Designing a minibinder against very short patch repair endonuclease

The starting design is an 87-residue minibinder that rests three helices against a bacterial very short patch repair endonuclease. All structures and outcomes here are computed by a prediction model, and none is measured in an assay.

Target: MVRSKNLTHKIMSSIKSENTNPERILGKVLWQKGIRYRKHYKIPGKPDYAILKHKIAIFCDGDFWHGNNWKIRNLGSLEKELENYTEFWKNKILKNIARDKKVNKTLKSMGWKIFRFWESDIKKNSNKCVDKIVKFLSKRIQNLTEPAITVPMHHQNKHTNYIRNRTPL

Starting binder: HISPEERRELFEAALKAMAEIGEKGIELAKESKDKKETFKEVMKLMAELAAPVEAHEEEEDEHEDHEFESEVGEVVRKILDEFDEID

Structure prediction before any mutation:
């Protein structure tokens, strides 16, 4: 006899599982890599994690609320996804997307480097997500410890590093 | 004004009701119902369940990311996945 569980039971069980919480999954990998962080540090956007020493803000974005489901569902565009929703869902999603852009702009103006990971990507391969952070840190440290051979410059009171032109968005 | 325990119970009851609506919608869509129209109705009914409960969560302050909102996203995501699998 095969005992089946209904969809409602599966959904409610999933909500309660700590092992499927993307924030906790990402945090464990960060900790295992020796990355010291603060949770819910109070700066614009209240990132899930902050690496204060390097001014790195990390966000775990839900795919539904931050407008990624159209890509997962192969719908072609966010507009196509939103056509199937009531105004309640559409307005909340659009508000979140607008807020994300504003938060990114504000944090960048404050000198923060931002990483945003989709919760689906964290669930699929959290190590790959954290590896992007590790790679960024390694490049920053490498540029600080390995002087470049350069032509003379008129201005040398820059604060830190030769990677300004290579710092991504 | 409700206690934190009453609030958690309210959240769980609403989430369960949303999941039940989604499950029924999927069953109807599999039985030759218009899948697209059924999905729209499910989303509408789930919104009607979520909106008043979110008002209780927001009562304490301005916070967008709260336990209930995150849990609603999970319910919706699971329901969407099931609808997408219907041919």
């Amino acid at each position: 006899m095969v005992r089946s569980k209904n969809l409602t039971h599966k959904i409610m069980s999933s909500i309660k599982s700590e092992n499927t919480n993307p924030e906790r999954i990402l945090g464990k990998v960060l900790w295992q890599k020796g990355i010291r962080y603060r949770k819910h540090y109070k700066i614009p956007g209240k990132p899930d994690y902050a690496i204060l020493k390097h001014k790195i803000a990390i966000f775990c974005d839900g795919d539904f609320w931050h407008g990624n489901n159209w890509k997962i569902r192969n719908l072609g565009s966010l507009e196509k996804e939103l056509e199937n929703y009531t105004e309640f869902w559409k307005n909340k999603i659009l508000k979140n997307i607008a807020r994300d852009k504003k938060v990114n702009k504000t944090l960048k103006s404050m000198g923060w480097k931002i990483f945003r990971f989709w919760e689906s990507d964290i669930k699929k391969n959290s190590n790959k997500c954290v590896d992007k952070i590790v790679k960024f840190l390694s490049k920053r440290i490498q540029n600080l410890t390995e002087p470049a051979i350069t032509v003379p410059m008129h201005h040398q009171n820059k604060h830190t590093n030769y990677i300004r032109n290579r710092t991504p968005l | 004004h409700i206690s934190p325990e009453e609030r958690r119970e309210l959240f769980e009851a609403a989430l369960k009701a949303m999941a039940e609506i989604g499950e029924k919608g999927i069953e109807l869509a599999k039985e030759s119902k218009d899948k697209k129209e059924t999905f729209k109705e499910v989303m509408k009914l789930m919104a009607e369940l979520a909106a008043p409960v979110e008002a209780h969560e927001e009562e304490e302050d301005e916070h967008e990311d709260h336990e209930f909102e995150s849990e609603v996203g999970e319910v919706v995501r699971k329901i969407l996945d099931e609808f997408d699998e219907i041919d």

Helix 1 of the binder lies along the target's Leu7, Thr8, Ile11 and Met12. Helix 2 covers an aromatic patch made of the target's Phe64, Tyr85, Phe88 and Trp89. Helix 3 touches both areas and reaches the target's Arg73. Each step mutates the best design so far, initially the starting binder, and is compared with it.

Q: Binder Arg77, in helix 3, touches the target's Ile72. Does R77M make a better binder?

A: No, predicted binding is about the same. Met77 meets the target's Phe64 and Asn69, and its backbone hydrogen-bonds to Arg73, but binder Ile79 loses the target's Ile11. Gains and losses may cancel.

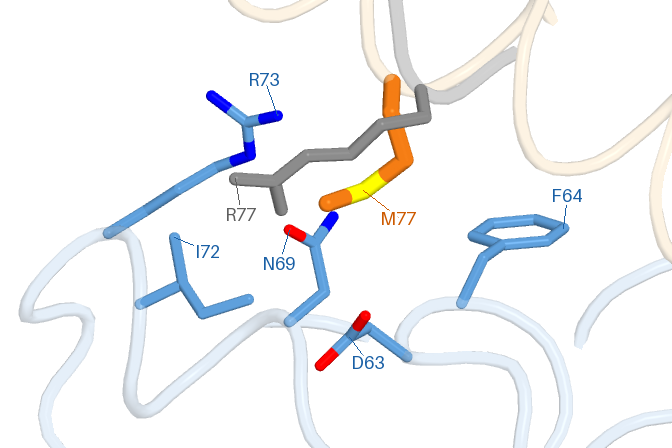
R77M near target Phe64, Asn69, Ile72 and Arg73, with the old side chain gray, the new one orange and the target blue. Each close-up shows one of several predicted models, with close polar atoms joined by dashes; a bond that most other predictions lack is treated as absent in the text.

Q: Binder Phe39, in helix 2, touches the target's Asn84 and Tyr85, and binder Lys78 touches Ile11. Does binding get worse or better with F39D+K78Q?

A: Much worse, the model predicts. It cannot place the binder reliably, and either mutation could be responsible.

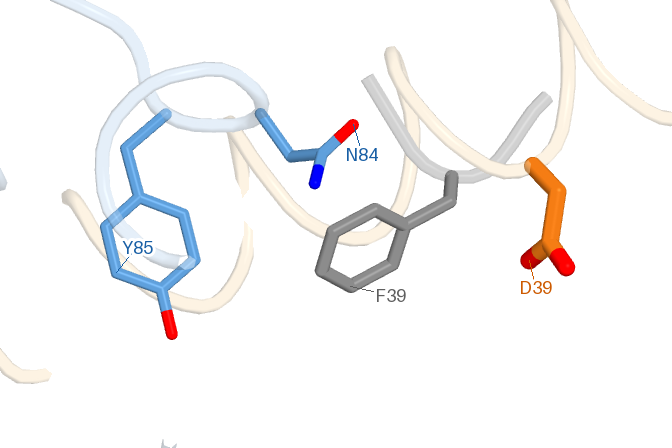
F39D laid onto the earlier pose, near target Asn84 and Tyr85.

Q: Binder Glu23, in helix 1, hydrogen-bonds to the target's Leu7 and Thr8, while binder Met46 grazes Trp89. Is E23A+M46I harmful or helpful?

A: Very harmful, as modelled. Ile46 sits against the target's Trp89, and Ala23 touches Ser4, Leu7 and Thr8 without the hydrogen bonds. Their loss is a plausible cause, though Ile46 may contribute.

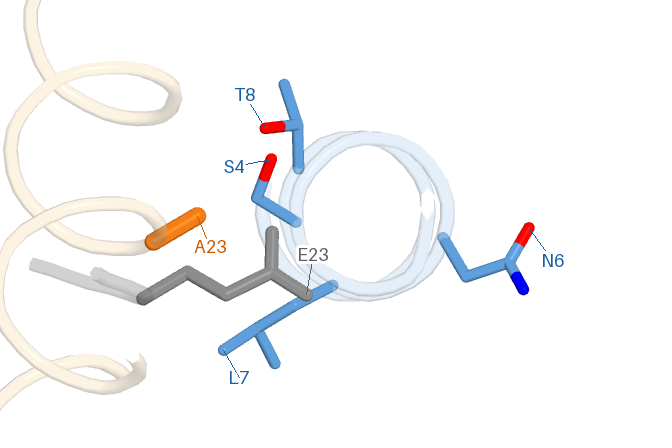
E23A near target Ser4, Asn6, Leu7 and Thr8.

Q: Binder Ala47, in helix 2, lies against the target's Phe88 and Trp89. Does A47L improve the binder?

A: No, it is predicted to be far worse, with no dependable pose. Leucine probably needs more room than these rings leave.

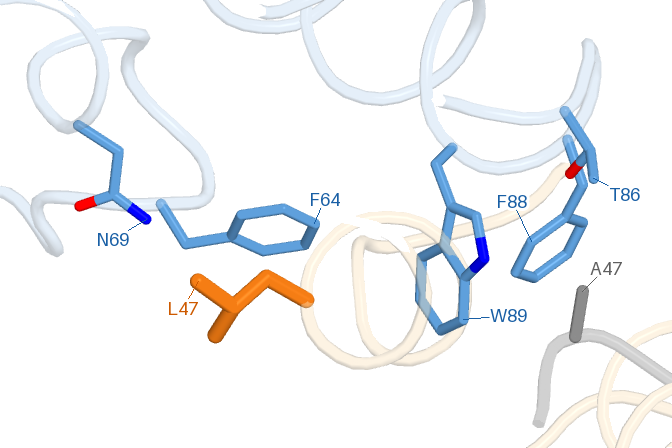
A47L laid onto the earlier pose, near target Phe88 and Trp89.

Q: Binder Glu12, in helix 1, only brushes the target's Met12 and Lys16. Does binding get worse or better with E12P?

A: Worse, most likely. Pro12 just skims the target's Met12. Proline lacks the backbone hydrogen that a helix uses, so it may distort helix 1.

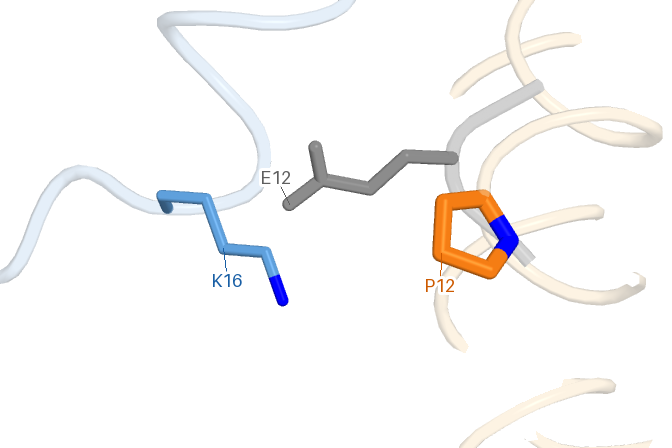
E12P near target Lys16.

Q: In helix 3, binder Glu69 touches the target's Trp65 and forms a salt bridge with Lys92, while binder Asp84 forms one with Arg73. Is E69K+D84E harmful or helpful?

A: Very harmful in the prediction, which finds no convincing pose. Lys69 could repel the target's Lys92, but the two mutations cannot be separated.

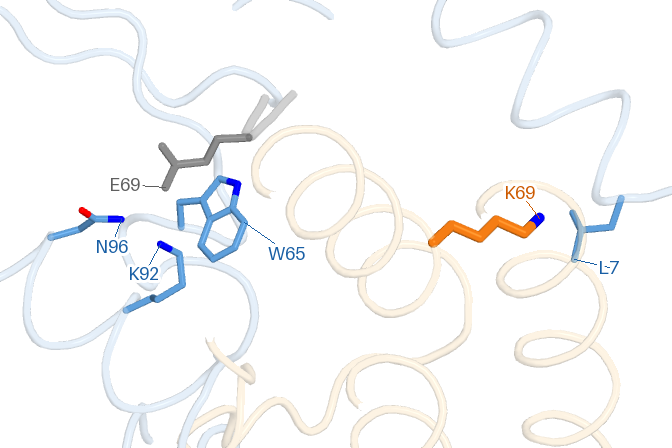
E69K laid onto the earlier pose, near target Trp65 and Lys92.

Q: Binder Thr38, in helix 2, has no steady contact with the target. Does T38V make a better binder?

A: No, a far worse one is predicted. Val38 makes no steady contact either, yet the binder shifts: its Met43 leaves the target's Phe64, and its Glu69 stops resting against Trp65. The contacts do not explain the shift.

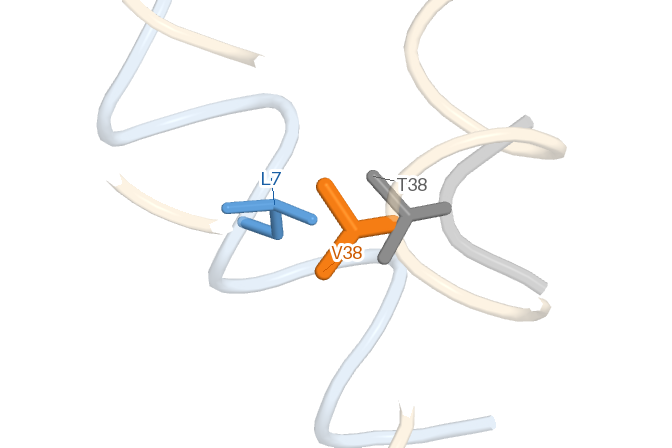
T38V near target Leu7, with the old binder laid onto the new pose.

Q: Binder Phe39 touches the target's Asn84 and Tyr85, and binder Val75, in helix 3, touches Ile11. Does binding get worse or better with F39A+V75L?

A: Much worse, by prediction, and the placement becomes uncertain. Alanine may leave a gap, leucine may crowd the target's Ile11, or both.

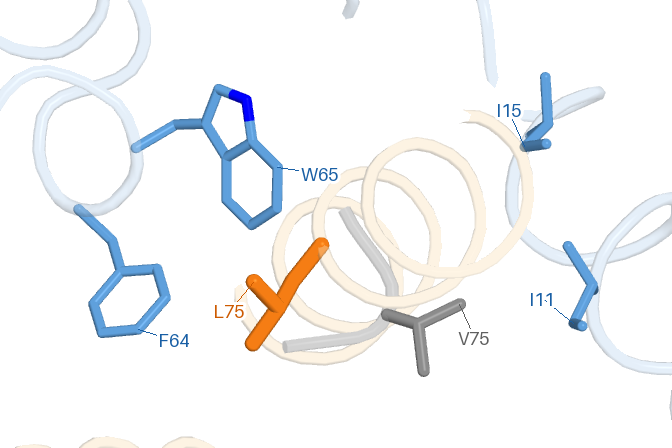
V75L near target Ile11, Ile15, Phe64 and Trp65.

Q: Binder Ala50, in helix 2, touches the target's Phe88, and binder Glu69 engages Trp65 and Lys92. Is A50G+E69H harmful or helpful?

A: Very harmful, as computed, with no trustworthy pose. Glycine tends to loosen helices and histidine removes the negative charge, so either could matter.

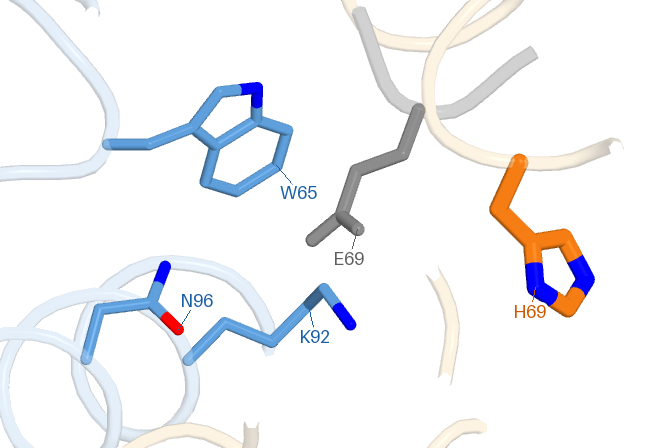
E69H laid onto the earlier pose, near target Trp65 and Lys92.

Q: Binder Glu12 brushes the target's Met12 and Lys16, and binder Phe39 touches Asn84 and Tyr85. Does E12D+F39Y improve the binder?

A: No, predicted binding is worse. Asp12 gains a salt bridge with the target's Lys16, while Tyr39 keeps Asn84 but loses Tyr85. Aspartate's poor fit in helices or the bulkier ring may outweigh the new bridge.

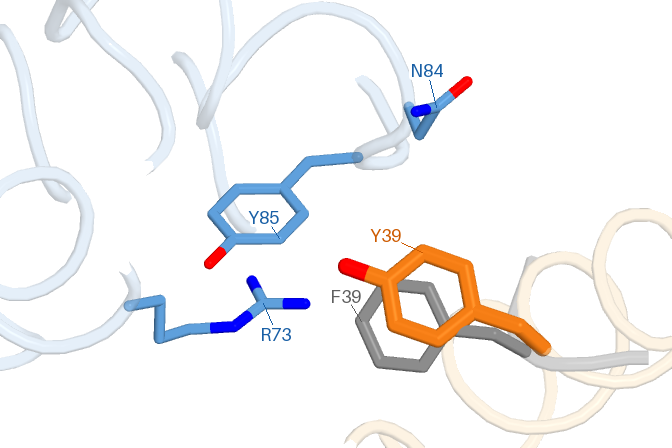
F39Y near target Arg73, Asn84 and Tyr85.

Q: Binder Val75 rests against the target's Ile11. Does binding get worse or better with V75Y?

A: Far worse, most likely, and the model settles on no reliable pose. A tyrosine ring is probably too large for this spot.

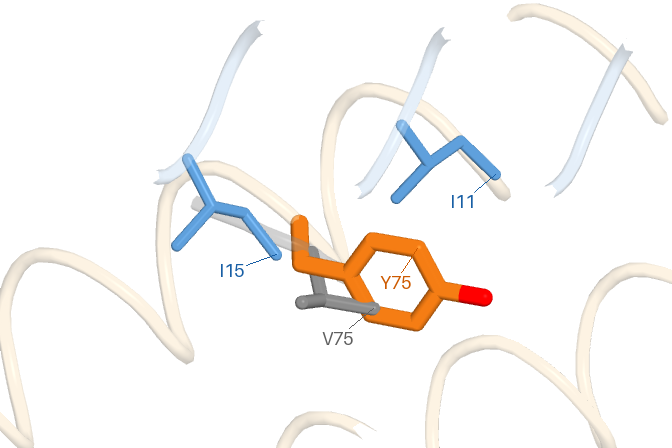
V75Y near target Ile11 and Ile15.

Q: Binder Glu69 engages the target's Trp65 and Lys92, and binder Glu82, also in helix 3, touches Leu7. Is E69P+E82L harmful or helpful?

A: Very harmful, the model suggests, and the pose is in doubt. Proline cannot form the salt bridge and may strain the helix, though Leu82 could share the blame.

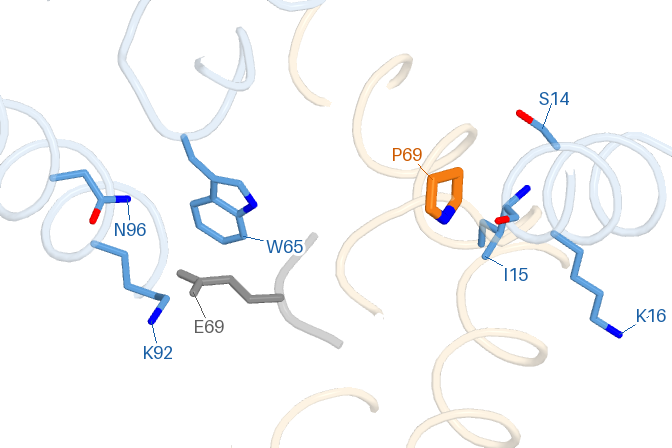
E69P laid onto the earlier pose, near target Trp65 and Lys92.

Q: Binder Val76, in helix 3, touches the target's Phe64. Does V76P make a better binder?

A: No, a much worse one is expected, with no clear placement. Proline probably kinks a helix that carries many contacts.

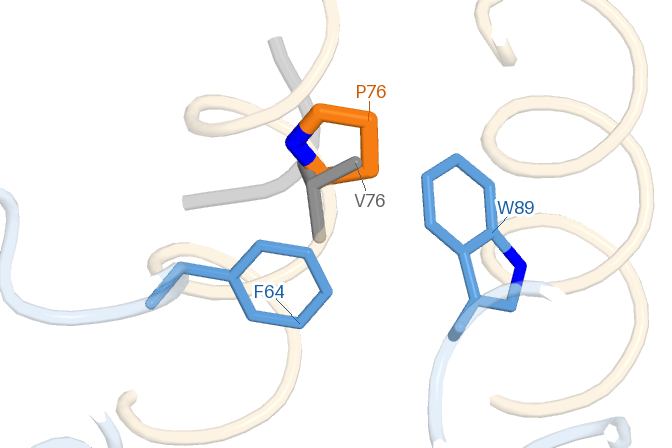
V76P laid onto the earlier pose, near target Phe64 and Trp89.

Q: In helix 3, binder Glu74 touches the target's Ile15 and forms a salt bridge with Lys123, while binder Arg77 touches Ile72. Does binding get worse or better with E74W+R77N?

A: Better, most likely, and this becomes the best design so far. Trp74 spreads over the target's Ile15, Thr20 and Lys123, and Asn77 hydrogen-bonds to Asn69. Binder Asp81 also gains a salt bridge with the target's Arg73. The broad ring may bury more surface, and removing arginine may ease repulsion from Arg73, but neither mutation can be credited alone.

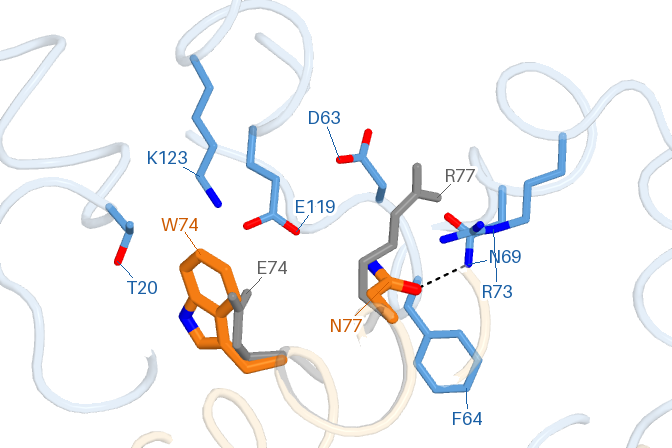
E74W+R77N near target Thr20, Asn69, Arg73 and Lys123.

Q: Binder Glu23 hydrogen-bonds to the target's Leu7 and Thr8, and binder Lys44, in helix 2, touches Thr86. Is E23V+K44E harmful or helpful?

A: Very harmful in the model, which yields no credible pose. Valine, like alanine, cannot make those hydrogen bonds, although the charge reversal at position 44 may also count.

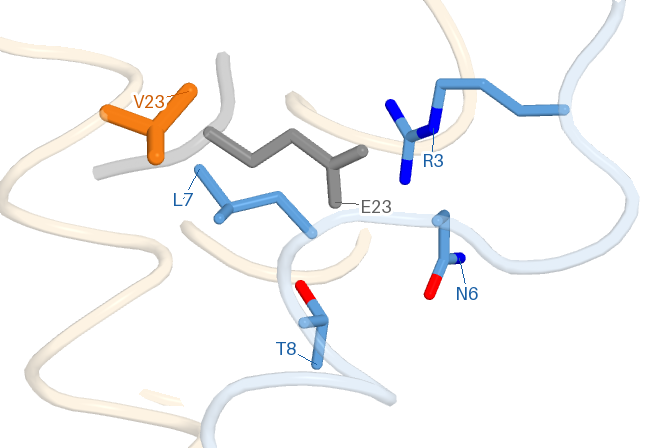
E23V laid onto the earlier pose, near target Leu7 and Thr8.

Q: Binder Phe39 touches the target's Asn84 and Tyr85. Does F39E improve the binder?

A: Yes, predicted binding is better, so F39E joins E74W+R77N in the best design so far. Glu39 forms a salt bridge with the target's Arg73, while binder Asp81 loses its own. Binder Ser70 and Lys78 gain polar contacts with the target's Asn19 and Glu18, and binder Trp74 leaves Lys123. Glutamate may reach Arg73 where the shorter aspartate cannot, but F39D came with another mutation and in an earlier design.

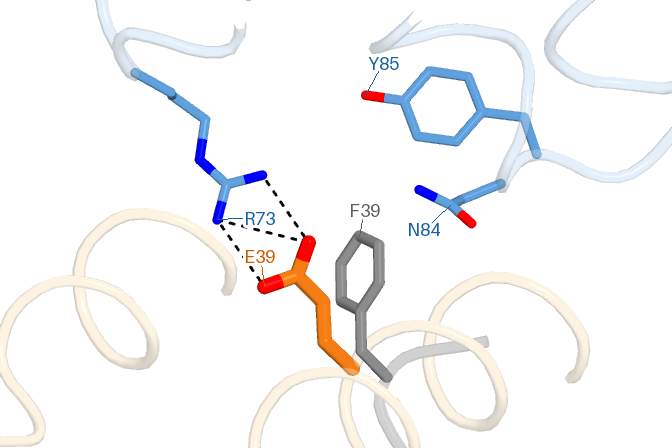
F39E near target Arg73, Asn84 and Tyr85.

Q: Binder Glu57, in helix 2, has no steady target contact, and binder Glu71, in helix 3, touches the target's Ile15. Does binding get worse or better with E57V+E71K?

A: Most likely neither, so the pair is not kept. Val57 stays clear of the target and Lys71 still touches Ile15. Elsewhere, binder Glu62 gains a salt bridge with the target's Lys46, while binder Ser70 loses its bond to Asn19. Such exchanges may balance out.

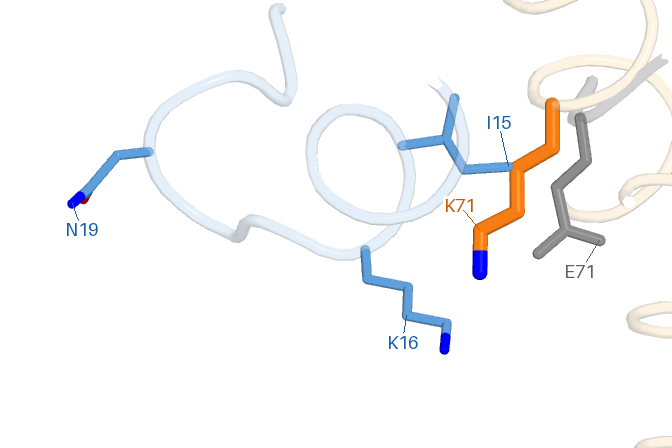
E71K near target Ile15, Lys16 and Asn19.

The best design overall carries F39E+E74W+R77N. It is predicted to bind far better than the starting design, with a confidently modelled interface.

Final binder: HISPEERRELFEAALKAMAEIGEKGIELAKESKDKKETEKEVMKLMAELAAPVEAHEEEEDEHEDHEFESEVGWVVNKILDEFDEID

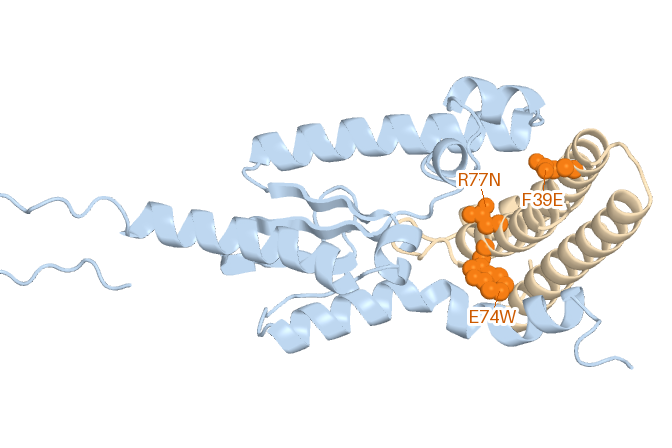
The final complex, with the target pale blue, the binder pale orange and the side chains that differ from the start as orange spheres.

Against this target, the predictions favor compact nonpolar side chains at the center of the interface: binder Ala47 against the target's Phe88 and Trp89, Val75 against Ile11, and Val76 against Phe64. Binder Met43, Ala50 and Val72 also meet the target's aromatic rings, though none is tested alone.

Around that center, they favor glutamate at binder position 39, facing the target's Arg73, and tryptophan at 74 together with asparagine at 77, facing Ile15 and Asn69. Binder Glu23, bonded to the target's Leu7 and Thr8, and Glu69, paired with Lys92, look worth keeping, though that evidence comes only from double mutations. The predictions argue against bulky residues at binder positions 47 and 75, proline within the contacting helices, and valine in place of Thr38, even though that residue has no steady hold on the target.